Side-chain replacements in a nanobody against a WGR domain-containing protein

The target is a WGR domain-containing protein from Bifidobacterium.

Target sequence: MAILKHTYKVTIIRTGIGYDIFINEFATDGTRREYERRHHTWALTSHGADRAAQRLISRIKRQNQRDEHPREYTIE

Starting nanobody, numbered sequentially along the chain: QLQLQESGPGLVKPSETLSLTCTVSGGPPISGWYVYSWIRQPPGKGLEWIGFIIPNLGIRYNPSLKNRVTISVDTSKNQFSLKLSSVTAADTAVYYCARIDIENPSDYSRGQGTLVTVSS

All structures and binding effects here are model predictions, so experiments could show something different.

What happens when the starting nanobody takes G32D in CDR1 and R60L in CDR2? This mutant is predicted to bind far worse. In the start, the backbone of G32 hydrogen-bonds to target R38. Binder R60 forms a salt bridge with target D20, hydrogen-bonds to target T15 and the I17 backbone, and rests against target W42. Leucine can make none of those polar bonds, which may explain why the mutant cannot be placed reliably on the target, although G32D could contribute. The start remains the current lead.

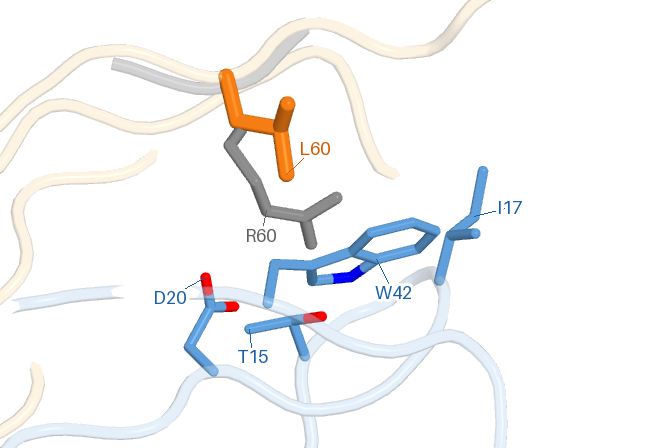
R60L is overlaid on the earlier design's pose, with the old side chain gray, the new one orange and target T15, I17, D20 and W42 blue. Here and below, any dashes link polar atoms that lie close in one sampled model; the description keeps to bonds found in a majority of the models.

How does G32W fare alongside F52H in CDR2? Predicted binding is essentially unchanged. W32 lies against target R38, giving up glycine's backbone hydrogen bond. H52 keeps phenylalanine's contact with target T15 and turns simple packing against target D20 into a hydrogen bond. Elsewhere, binder E103 gains a salt bridge to target R38, while binder L57 leaves target H39. These exchanges may roughly cancel, and neither replacement is kept.

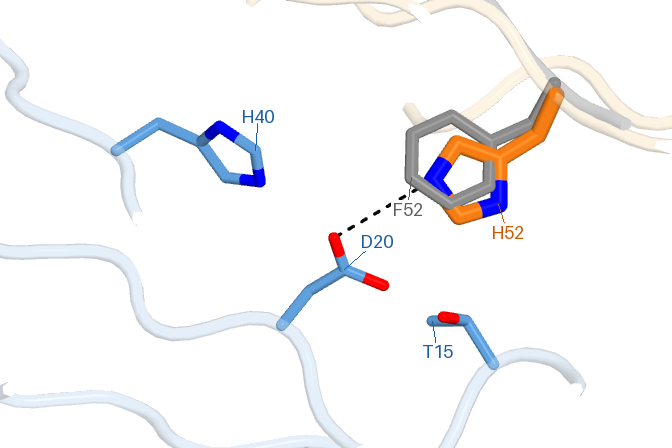
F52H is shown with target T15, D20 and H40.

What does R60Y do on its own? It sharply reduces predicted binding and is set aside. The arginine's network gives way to a complex with no dependable arrangement. Tyrosine could in principle stack on target W42 and donate a hydrogen bond, but it has no positive charge for target D20. The site appears to need arginine's combination of charge, reach and several hydrogen-bond donors.

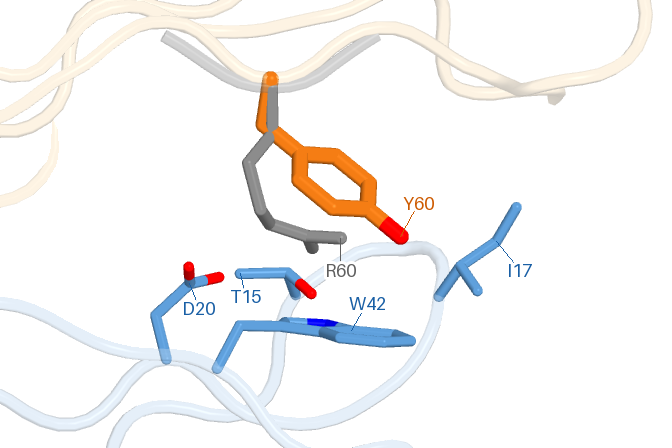
R60Y is laid onto the earlier design's pose beside target T15, I17, D20 and W42.

What follows from I102V and P105M, both in CDR3? The pair is predicted to bind much worse and is dropped. In the current lead, I102 touches target F22 and P105 touches target I13, but the mutant's placement is too uncertain to read contacts from. Valine shortens one hydrophobic side chain, and methionine removes proline's restraint on the loop. Either or both could be responsible.

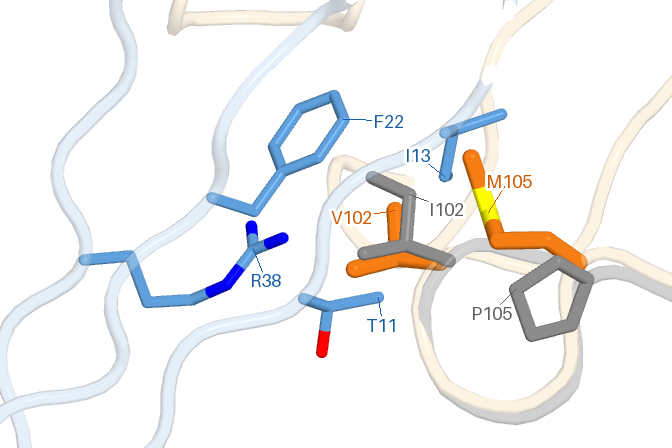
I102V and P105M are overlaid on the earlier design's pose with target T11, I13, F22 and R38.

How does the nanobody respond to V35I in CDR1? Predicted binding is improved. Both side chains sit against F22, on a strand of the target, so no new partner accounts for the gain. Isoleucine retains valine's branching and adds one carbon, which plausibly fills the space beside the aromatic ring more fully. This mutant becomes the current lead.

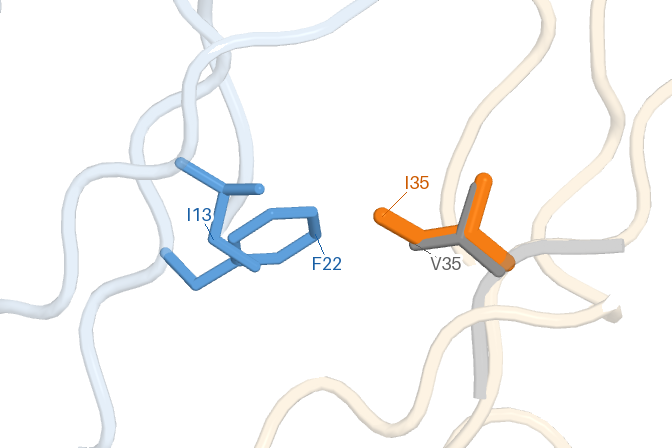
V35I appears beside target I13 and F22.

What is the effect of I54L in CDR2? The mutant is predicted to bind worse, so I54 stays. Leucine touches target F22 and H40 just as isoleucine does, but nearby binder L57 loses contact with target F22 and H39. Since the two side chains are the same size, the likely cause is shape: moving the branch point may disturb the neighbour's packing.

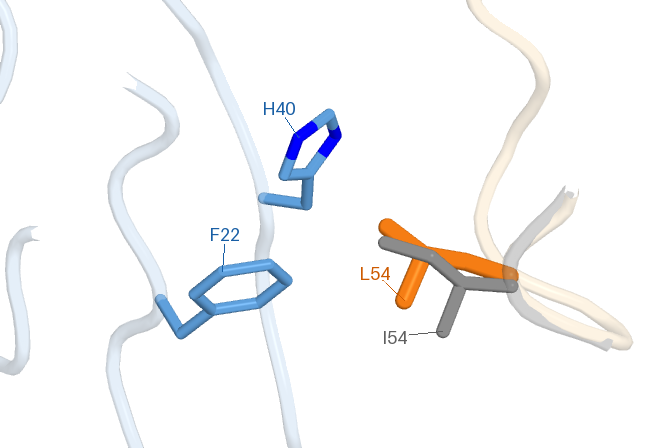
I54L is drawn with target F22 and H40.

What comes of pairing F52L with E103D in CDR3? Together they improve predicted binding. L52 still meets target T15 but no longer lies against target D20. The shorter D103 loses glutamate's salt bridge to target K9 and only grazes target K9 and N24. These losses do not explain the gain. Taking a nonpolar ring away from the charged D20 might help, but neither replacement is tested alone. Both join I35 in the current lead.

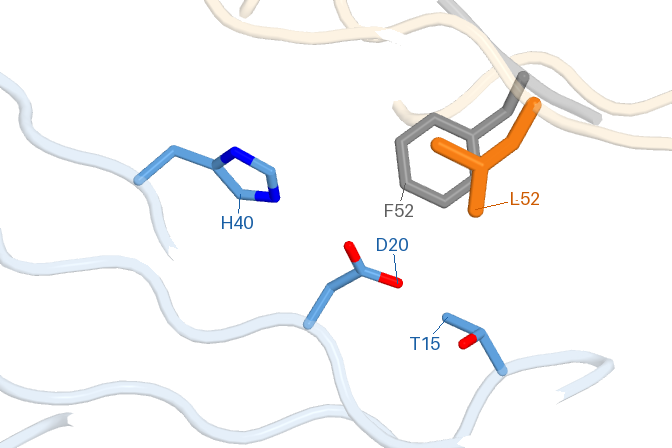
F52L is shown among target T15, D20 and H40.

Where do R60T and D103G take the design? Predicted binding is greatly reduced, and both are discarded. No trustworthy bound arrangement emerges. Binder D103 has little contact to lose, whereas threonine is uncharged and probably too short to span target T15, I17 and D20 as arginine does. That points toward R60T, though glycine may also loosen CDR3.

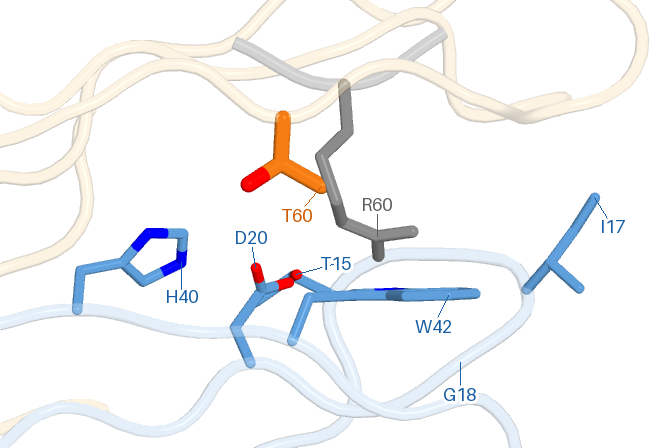
R60T is drawn with target residues including T15, I17, D20 and W42.

What if the same positions take R60Q and D103S? This mutant is also predicted to bind far worse, and the current lead stands. Its position on the target is unresolved. Glutamine is longer than threonine and can donate hydrogen bonds, yet it cannot form the salt bridge with target D20. Polarity alone seems insufficient here, although the effect of D103S cannot be separated.

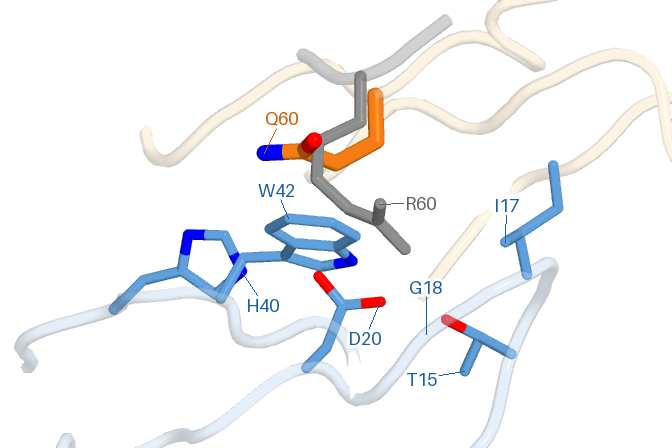
R60Q appears with target residues including T15, I17, D20 and W42.

How does R60Y behave now that I35, L52 and D103 are present? Once more, predicted binding is much reduced, with no convincing fit to the target. Because this single replacement has the same effect in two backgrounds, the arginine's bonds to target T15, I17 and D20 look central to the interface. R60 is retained.

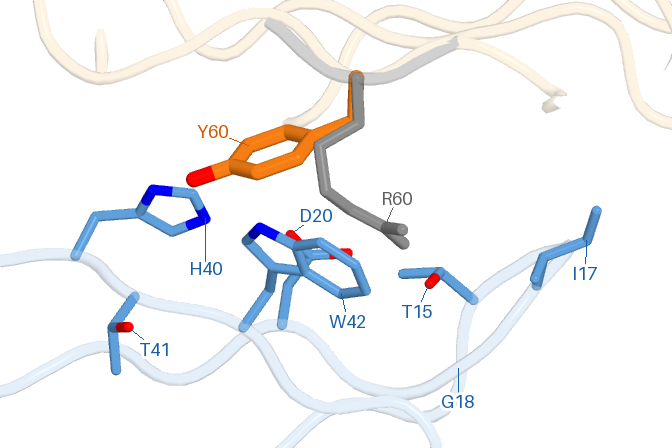
R60Y is superimposed on the earlier design's pose, with target residues including T15, I17, D20 and W42.

What does I102Y do in CDR3? The nanobody is predicted to bind worse, and I102 is kept. Isoleucine lies against target I13 and F22 in the current lead, and tyrosine keeps both while also reaching target T11. However, binder L57 comes away from target F22 and H40. The bulky ring may gain its extra contact at the expense of the shared packing around F22.

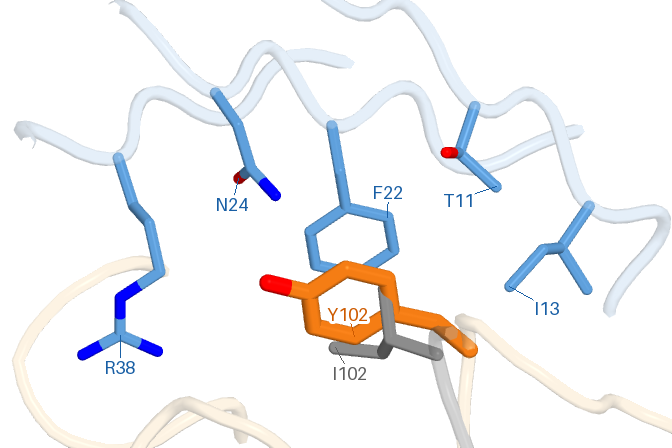
I102Y is shown with target T11, I13, F22, N24 and R38.

What results from combining I54V with D103E? This mutant is predicted to bind better and becomes the current lead. V54 stays on target F22 but gives up target H40. The longer E103 restores the salt bridge to target K9, and binder L57 regains target H39. The charge pair could help, as could a smaller neighbour that lets L57 settle, but their contributions cannot be separated.

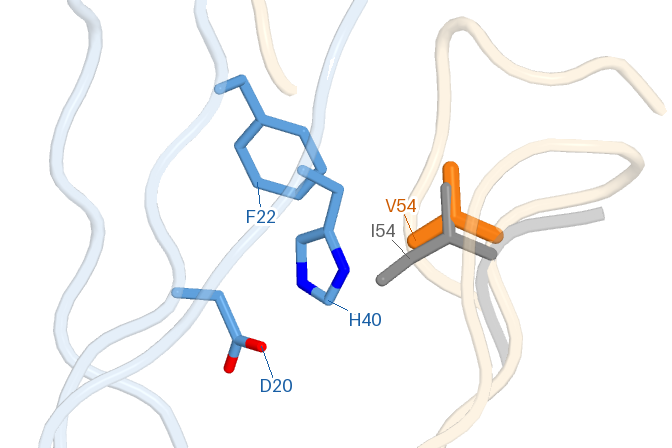
I54V is drawn beside target D20, F22 and H40.

How do L57S in CDR2 and I102F work out together? Predicted binding falls steeply, so neither is carried forward. In the current lead, L57 spans target F22, R38, H39 and H40, while I102 covers target I13 and F22. The mutant has no reliable placement to compare. Serine removes much of leucine's nonpolar surface, and phenylalanine may crowd the site as tyrosine seems to, so both are suspects.

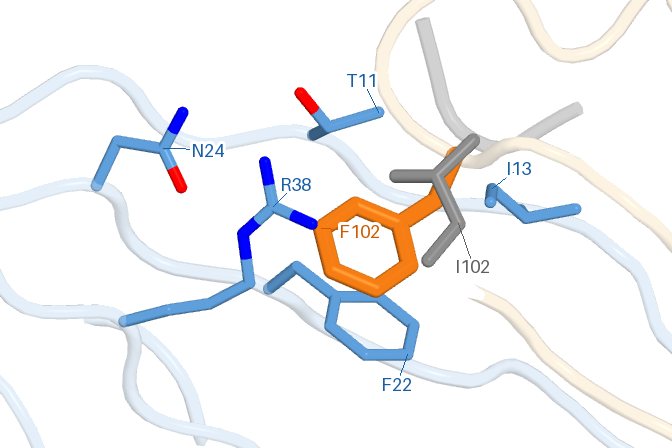
I102F appears among target T11, I13, F22, N24 and R38.

What about G32A with L57G? The pair is predicted to bind far worse and is rejected. A32 preserves the backbone hydrogen bond to target R38, but G57 keeps none of leucine's contacts with target F22, R38, H39 and H40. Binder G58 gains a backbone hydrogen bond to target H40, while binder I35 loses a contact with target I13 that it makes in the current lead. The missing leucine is the likelier cause, though no mutant isolates it.

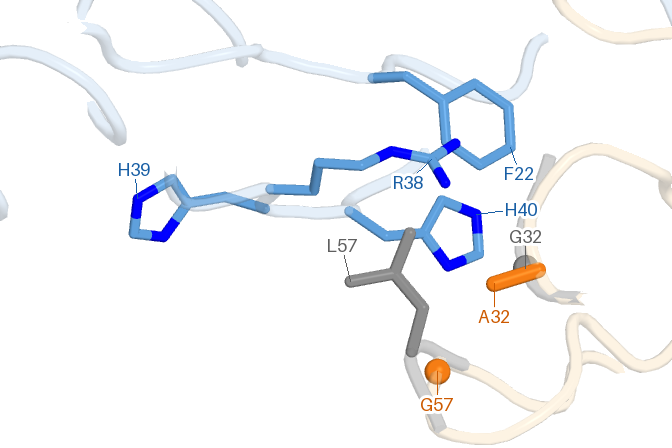
L57G and G32A are shown with target F22, R38, H39 and H40.

What does R60S alone do to the current lead? It causes a large reduction in predicted binding and is not adopted. The complex has no well-defined arrangement. Small, neutral serine presumably can neither replace the charge pair with target D20 nor cover target W42, consistent with every other replacement at this position.

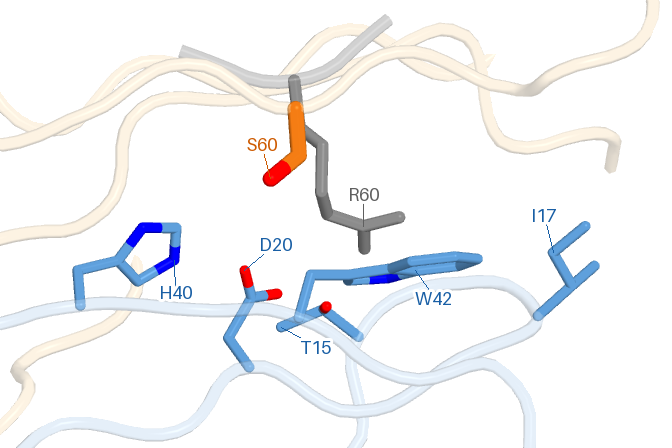
R60S is drawn with target T15, I17, D20, H40 and W42.

How does a mutant with L52H and E103G compare? Predicted binding stays about the same, and the current lead is kept. H52 touches target T15 as leucine does and adds a hydrogen bond to target D20, against which binder R60 now also packs. G103 loses the salt bridge to target K9, and binder I35 leaves target I13. The gains may offset the losses, or the K9 salt bridge may matter little.

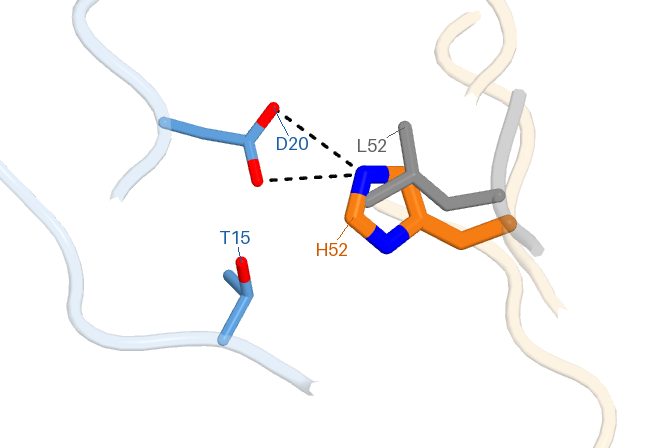
L52H appears beside target T15 and D20.

The best design overall carries V35I, F52L and I54V, with position 103 back at its starting glutamate. It is predicted to bind far better than the start, with moderate confidence in the modelled interface.

Final sequence: QLQLQESGPGLVKPSETLSLTCTVSGGPPISGWYIYSWIRQPPGKGLEWIGLIVPNLGIRYNPSLKNRVTISVDTSKNQFSLKLSSVTAADTAVYYCARIDIENPSDYSRGQGTLVTVSS

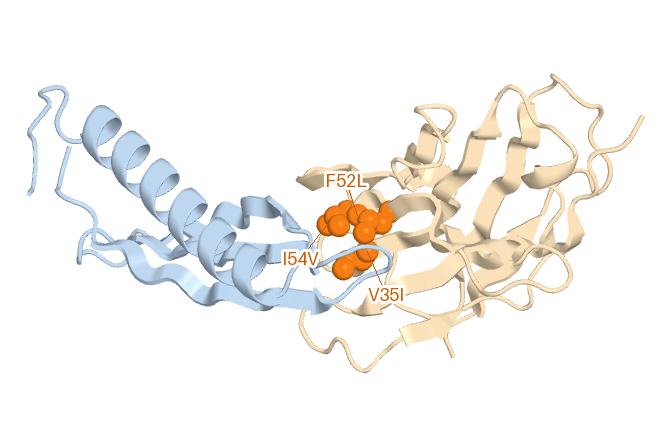
The whole final complex shows the target in pale blue and the binder in pale orange, with side chains that differ from the start as orange spheres.

Above all, the predictions favor arginine at binder position 60, where it engages target T15, I17, D20 and W42. Every mutant lacking it is predicted to bind far worse. They also favor aliphatic side chains around target I13 and F22: isoleucine at binder positions 35 and 102, a beta-branched residue such as valine at 54, and leucine at 57 reaching across to target R38, H39 and H40. Binder P105 is worth keeping, though it is replaced only in a pair, and the contacts made by binder W33, W49 and N62 are untested.

Binder positions 32, 52 and 103 appear more tolerant, with glycine, leucine and glutamate in the best design. The predictions argue against a neutral residue at 60, leucine at 54, an aromatic ring at 102 and, from paired replacements only, a very small residue at 57.